# Interface mutations in a minibinder designed against nucleoid-associated protein SAMN04489747_0248

The target was nucleoid-associated protein SAMN04489747_0248 from Actinomycetes.

Target sequence: MLPEGTDMSGLLAQAQAMQSQMMQAQEELAEATVEGTAGGGLVTATMSGTGELLSLAISPEACDPADTESLADMVVAAVRDASNKGQALAAAKMGPLAGGLGF

Starting binder sequence: SEEMILALYRVALGAARARHREHRRVIREALGGEEPASEALRQIDRIFDEEERELARRYAEILRRHRAS

Predicted complex (target, then binder):
Amino acid sequence: MLPEGTDMSGLLAQAQAMQSQMMQAQEELAEATVEGTAGGGLVTATMSGTGELLSLAISPEACDPADTESLADMVVAAVRDASNKGQALAAAKMGPLAGGLGF
Amino acid sequence: SEEMILALYRVALGAARARHREHRRVIREALGGEEPASEALRQIDRIFDEEERELARRYAEILRRHRAS
């Protein structure tokens, strides 16, 4: 909106406030965490709102040396579940401000 | 401009590769060098390889449309 008499300093201040809000939202996403699970909770993946995998928690009951393929499948499923939740959080957080951040 | 499109592609590719390295690191640390780690890493690598191919296809199409305009 450009009311009559609006000078450049008012427009610049508004642009800077919007940029600051976008930067803050990005920082909040980087600090936010989500959890994905698999195997009824035997494997839990913790991921940031920006898609960084932070940790895996694996229950001893998931560790069967005779069936390592099931453990690998649970790890990947938990990571995918966390990734889906992180993308949903990012969309909810950034959608009103400026669209995607390139996830 | 073509230069801007290519620069955005390089940033997106770098971000995807950084996420891939972090996923591999965390999975390897949690499972060690055991067979489950090897299998999970193979599956994760396939997922990120497909992400990179899709990224390349997307930016190739953007460039093609830009050159046609």

All structures and outcomes described here were computed, so each comparison reflects a predicted interface and not a measured affinity.

## p.Ile47Tyr

The binder with p.Ile47Tyr was predicted to bind less avidly than the starting design, which remained the current lead. Binder Ile47, in helix 2, lay against target Arg80, and tyrosine did the same. The larger aromatic side chain gained no new partner, but the contacts did not explain the decline.

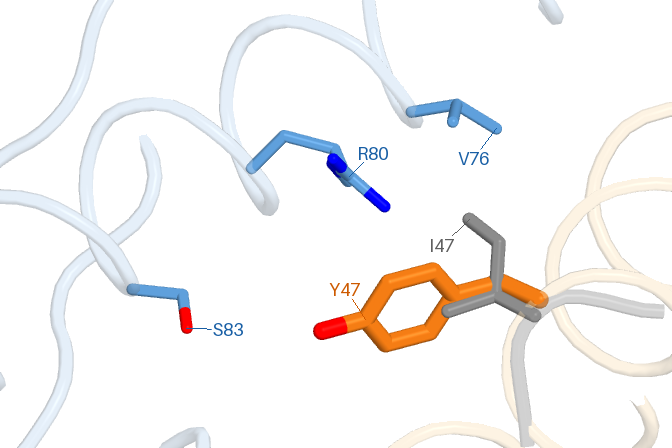
Close-up of p.Ile47Tyr, with the old side chain in gray, the new one in orange, and target Val76, Arg80 and Ser83 in blue. Here and below, any dashes link polar atoms that lie close in one sampled model; some don't hold up in repeat predictions, and the text doesn't count them.

## p.Arg19Asn + p.Val26Leu

For p.Arg19Asn + p.Val26Leu, binding was expected to fall sharply, and the pair was discarded. In binder helix 1, Arg19 had touched target Gly51, while Val26 had rested along target Leu53, Leu54, Ser55 and Leu56. The mutant could not be placed reliably on the target, and the effects of shortening one side chain and enlarging the other could not be separated.

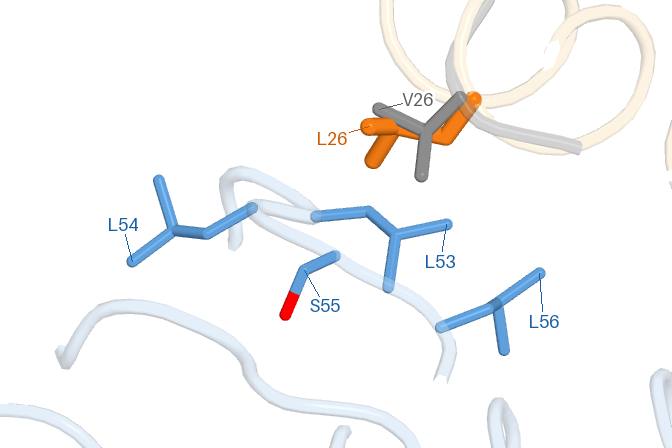
The p.Val26Leu site, superposed on the earlier design's pose, with target Leu53 to Leu56.

## p.Gln43Trp

The prediction for p.Gln43Trp was that binding deteriorated greatly, so glutamine was kept. Binder Gln43, in helix 2, had hydrogen-bonded to target Asp73 and leaned on target Val76. No dependable complex emerged with tryptophan, whose bulky, rigid ring may have been hard to accommodate against the target helix.

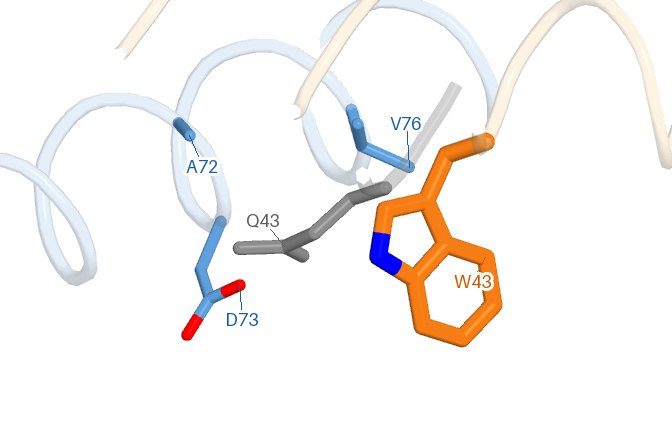
Close-up of p.Gln43Trp with target Ala72, Asp73 and Val76.

## p.Val26Tyr

The p.Val26Tyr mutation was predicted to leave the binder far less able to bind, and it was dropped. Binder Val26 had fitted against target Leu53 to Leu56, where a loop runs into a strand. With tyrosine the binding mode became uncertain, suggesting that this stretch left little room for a large side chain.

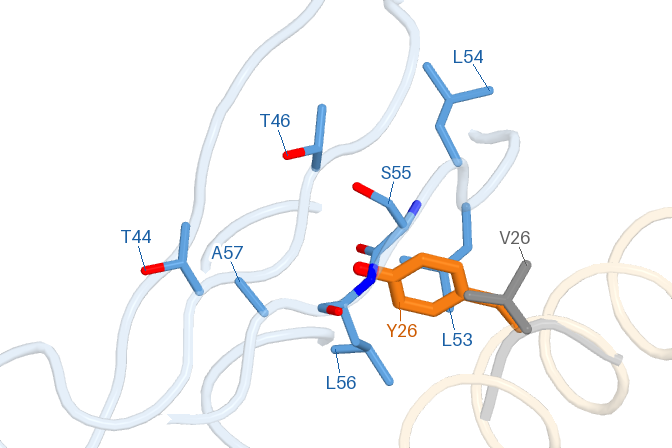
The p.Val26Tyr mutant, overlaid on the earlier design's pose, with target Thr44, Thr46 and Leu53 to Ala57.

## p.Glu39Asp + p.Ile44Gln

The binder with p.Glu39Asp + p.Ile44Gln was expected to bind much less avidly than the current lead, and neither mutation was kept. In binder helix 2, Glu39 had touched target Ala72 near the like-charged target Asp73, and Ile44 had met target Val76. The mutant had no well-defined placement. Aspartate preserved the negative charge and glutamine made a hydrophobic contact residue polar, but either mutation could have caused the loss.

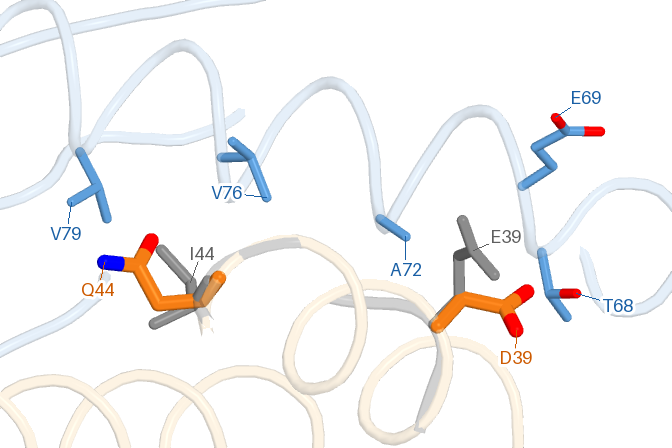
The p.Glu39Asp + p.Ile44Gln mutant, superposed on the earlier design's pose, with target Thr68, Glu69, Ala72, Val76 and Val79.

## p.Ile27Val

For p.Ile27Val, the model anticipated a steep fall in binding, and isoleucine stayed. Binder Ile27, in helix 1, had nestled against target Leu56 and Val75. Although valine is only one carbon smaller, it yielded no reliable complex, which suggested that the full reach of isoleucine was needed at this hydrophobic patch.

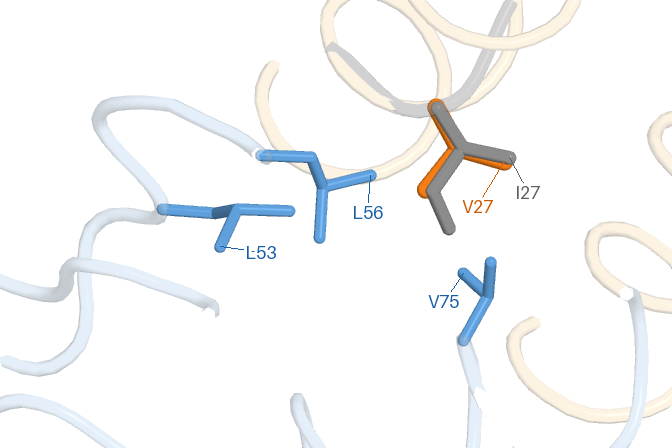
Close-up of p.Ile27Val with target Leu53, Leu56 and Val75.

## p.Ile47Asp

The computed result for p.Ile47Asp was that binding improved, and this mutant became the current lead. Where binder Ile47 had simply rested against target Arg80, Asp47 formed a salt bridge with it, and this charge pairing probably accounted for the gain. Elsewhere, binder His23 acquired a hydrogen bond to the backbone of target Gly51, binder Ile44 reached target Val79, and binder Glu35 lost contact with target Thr68.

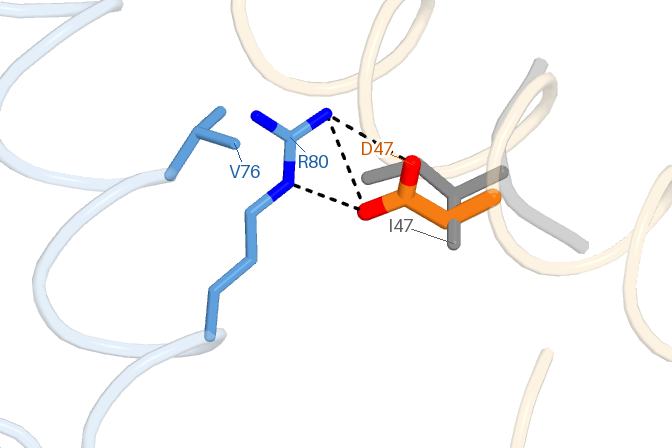
Close-up of p.Ile47Asp with target Val76 and Arg80.

## p.Ile44Phe

As modelled, p.Ile44Phe left the binder much less able to bind, and it was set aside. In the current lead, binder Ile44 contacted target Val76 and Val79. Phenylalanine is also hydrophobic, yet the mutant could not be positioned with confidence, so side-chain size or shape probably mattered here.

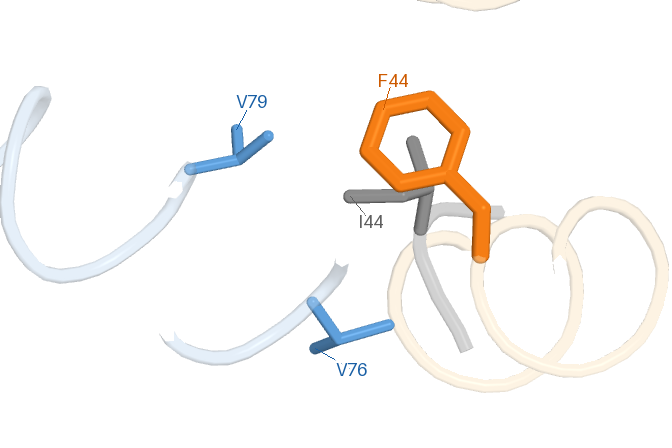
Close-up of p.Ile44Phe with target Val76 and Val79.

## p.Ile27Tyr

The binder with p.Ile27Tyr was predicted to bind far less avidly than the current lead and was not carried forward. Binder Ile27 had sat among target Leu53, Leu56 and Val75. Tyrosine gave no trustworthy arrangement, plausibly because its ring and hydroxyl fitted poorly among these aliphatic side chains.

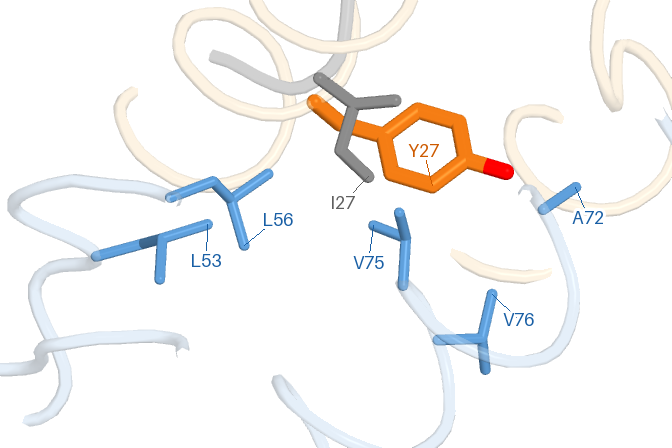
Close-up of p.Ile27Tyr with target Leu53, Leu56, Ala72, Val75 and Val76.

## p.Ile27Leu

For p.Ile27Leu, binding was expected to drop markedly, and the current lead was unchanged. The packing of binder Ile27 against target Leu53, Leu56 and Val75 gave way to an uncertain binding mode. Because leucine has the same volume as isoleucine but branches one carbon farther out, the site appeared to be sensitive to shape as well as size.

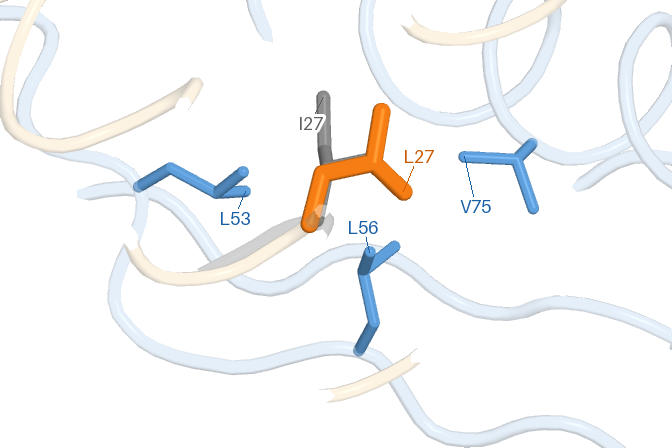
The p.Ile27Leu mutant, overlaid on the earlier design's pose, with target Leu53, Leu56 and Val75.

## p.Pro36Ser + p.Gln43Val

The prediction for p.Pro36Ser + p.Gln43Val was a severe deterioration in binding, and both mutations were rejected. Binder Pro36, in helix 2, had touched target Thr68 and Leu71, whereas Ser36 made no persistent contact. Binder Val43 still met target Val76 but lacked glutamine's hydrogen bond to target Asp73. The binder also shifted, and its Ile44 lost target Val79. The decline could not be assigned to either mutation alone.

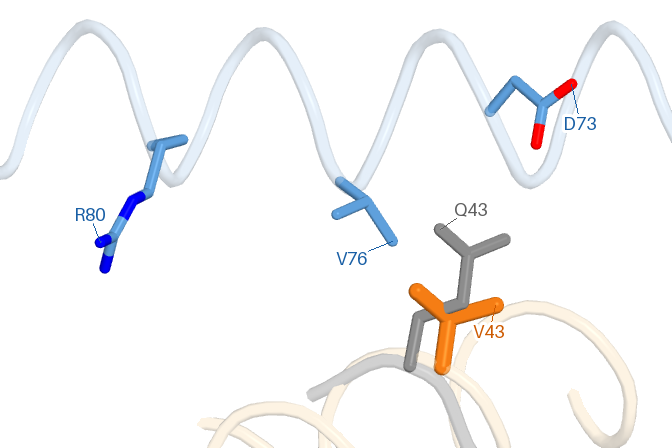
Close-up of p.Gln43Val with target Asp73, Val76 and Arg80.

## p.Gln43Leu

The p.Gln43Leu mutation was predicted to leave the binder about as able to bind as before, so the current lead kept Gln43. Leucine preserved the contact with target Val76 and gave up the hydrogen bond to target Asp73, while binder Arg46 came near the like-charged target Arg80. The hydrogen bond therefore seemed dispensable, perhaps because hydrophobic packing compensated for it.

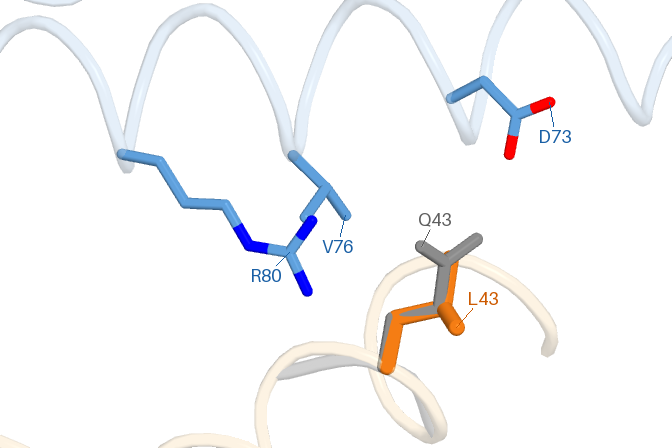
Close-up of p.Gln43Leu with target Asp73, Val76 and Arg80.

## p.Glu22Thr + p.Glu54Arg

The binder with p.Glu22Thr + p.Glu54Arg was expected to bind more avidly than the current lead and replaced it. Binder Glu22, in helix 1, had lain against target Glu52 and Leu53 and hydrogen-bonded to the Leu53 backbone, whereas Thr22 only grazed these residues. Binder position 54, in helix 2, had no lasting target contact before or after. Removing a negative charge beside target Glu52 may have outweighed the lost contacts, although neither mutation was tested alone.

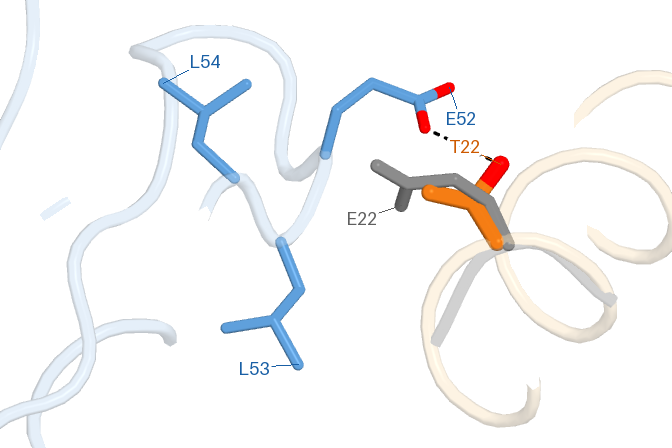
Close-up of p.Glu22Thr with target Glu52, Leu53 and Leu54.

## p.Met4Ala + p.Gln43Arg

For p.Met4Ala + p.Gln43Arg, the model expected binding to fall, and the pair was not adopted. Binder position 4, in helix 1, made no consistent target contact with either side chain. Binder Arg43 replaced the hydrogen bond to target Asp73 with a salt bridge and still touched target Val76. Binder Pro36 picked up target Thr68 and Leu71, while binder Ile44 lost target Val76. A new salt bridge thus did not guarantee a gain, though the cost could have come from either mutation.

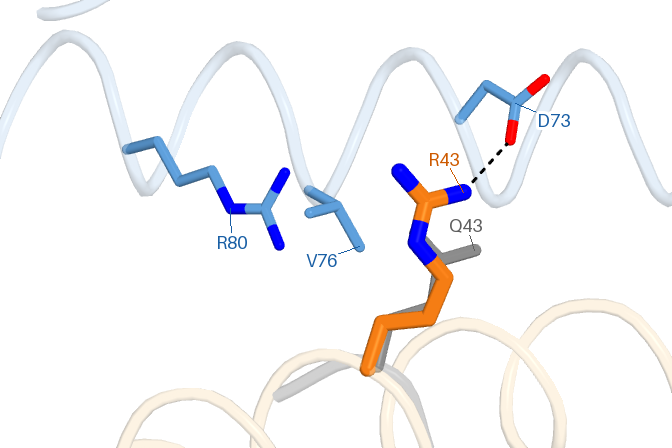
Close-up of p.Gln43Arg with target Asp73, Val76 and Arg80.

## p.Ile27Trp

The computed outcome for p.Ile27Trp was that binding deteriorated sharply, and the mutant was discarded. Binder Ile27 had contacted target Leu53, Leu56 and Val75, but no credible complex was obtained with tryptophan. Like the valine, tyrosine and leucine mutants, this one pointed to a site closely matched to isoleucine.

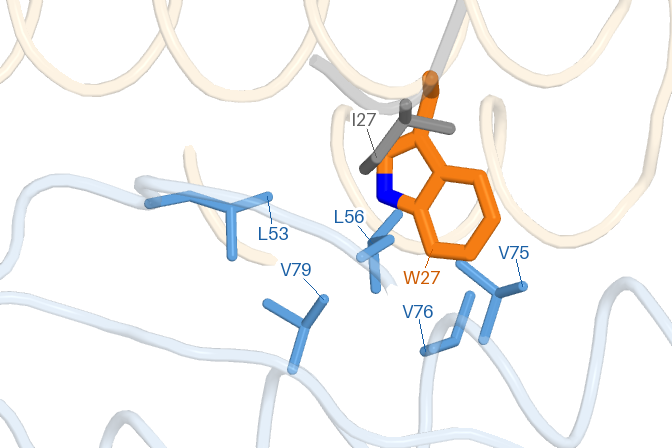
The p.Ile27Trp mutant, superposed on the earlier design's pose, with target Leu53, Leu56, Val75, Val76 and Val79.

## p.Thr22Asn

The p.Thr22Asn mutation was predicted to leave the binder better able to bind, and it entered the current lead. Binder Thr22 had scarcely reached target Glu52 and Leu53, while Asn22 settled against both and hydrogen-bonded to the Leu53 backbone. The neutral amide probably helped by recovering glutamate's interactions without its charge. In addition, binder Pro36 gained contacts with target Thr68 and Leu71, and binder Ile27 no longer touched target Leu53.

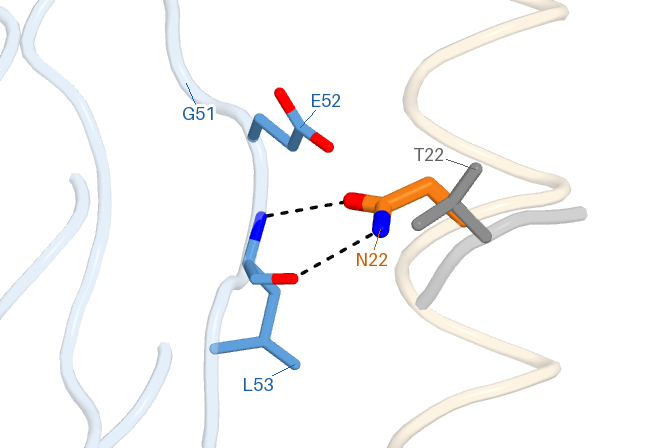
Close-up of p.Thr22Asn with target Gly51, Glu52 and Leu53.

## p.Asn22Phe

The binder with p.Asn22Phe was expected to bind far less avidly than the current lead, so asparagine was retained. Binder Asn22 had contacted target Glu52 and Leu53, whereas the mutant's placement was unresolved. The phenylalanine side chain could not supply the hydrogen bond to the target backbone and may also have crowded the loop.

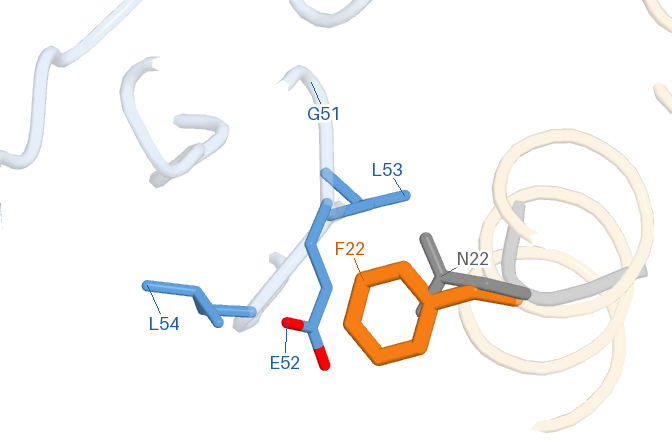
The p.Asn22Phe mutant, overlaid on the earlier design's pose, with target Gly51 to Leu54.

## p.Asn22Ile

For p.Asn22Ile, modelled binding fell steeply, and the current lead stood. No reliable interface replaced the one in which binder Asn22 touched target Glu52 and bonded to the backbone of target Leu53. Isoleucine is smaller than phenylalanine and branches like threonine, so the result suggested that polarity mattered here, and not bulk alone.

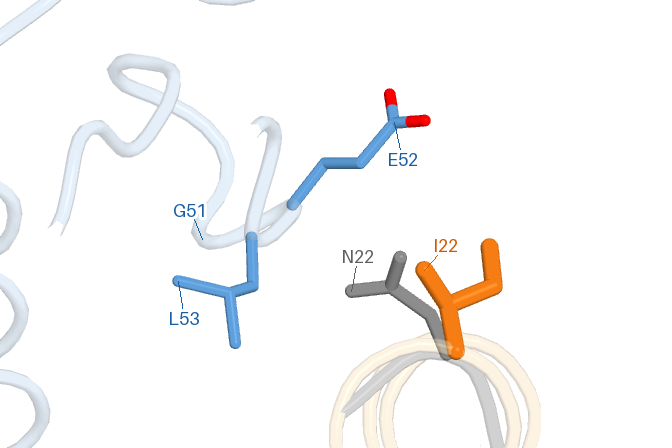
The p.Asn22Ile mutant, superposed on the earlier design's pose, with target Gly51, Glu52 and Leu53.

## Final design: p.Glu22Asn + p.Ile47Asp + p.Glu54Arg

The best design in the series had a confidently modelled interface and was predicted to bind far better than the starting design.

Final binder sequence: SEEMILALYRVALGAARARHRNHRRVIREALGGEEPASEALRQIDRDFDEEERRLARRYAEILRRHRAS

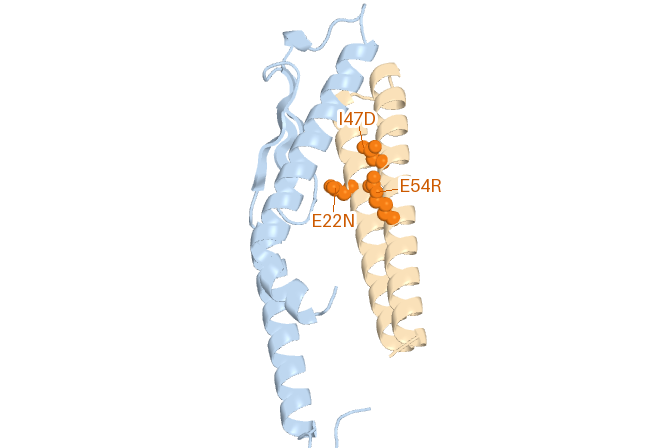
The whole final complex, with the target in pale blue, the binder in pale orange, and side chains that differ from the start as orange spheres.

## What the predictions favored

The predictions favored a closely fitted aliphatic surface on binder helix 1, where Val26, Ile27, Ala30 and Leu31 together covered target Leu53, Ser55, Leu56, Ile58, Leu71 and Val75. Isoleucine was strongly preferred at binder position 27, and both mutants that enlarged binder Val26 fared much worse. On binder helix 2, Pro36, Glu39 and Ala40 extended the interface to target Thr68, Leu71 and Ala72, though their individual contributions were not isolated. Binder Ile44 was also best left unchanged, although it was not among the final contacts.

Around this surface, the predictions favored polar side chains matched to their partners. At binder position 47 this meant aspartate opposite target Arg80, and at position 22 a small, neutral asparagine able to bond to the backbone of target Leu53 beside the acidic target Glu52. Binder Arg19 and His23 engaged the same loop at target Gly51. Binder position 43 accepted glutamine or leucine against target Val76, and binder Arg54 was carried along with no demonstrated role. The changes to avoid were nonpolar residues at binder position 22, even conservative replacements of Ile27, and aromatic side chains at positions 22, 26, 27, 43, 44 and 47, where every one tried lowered predicted binding.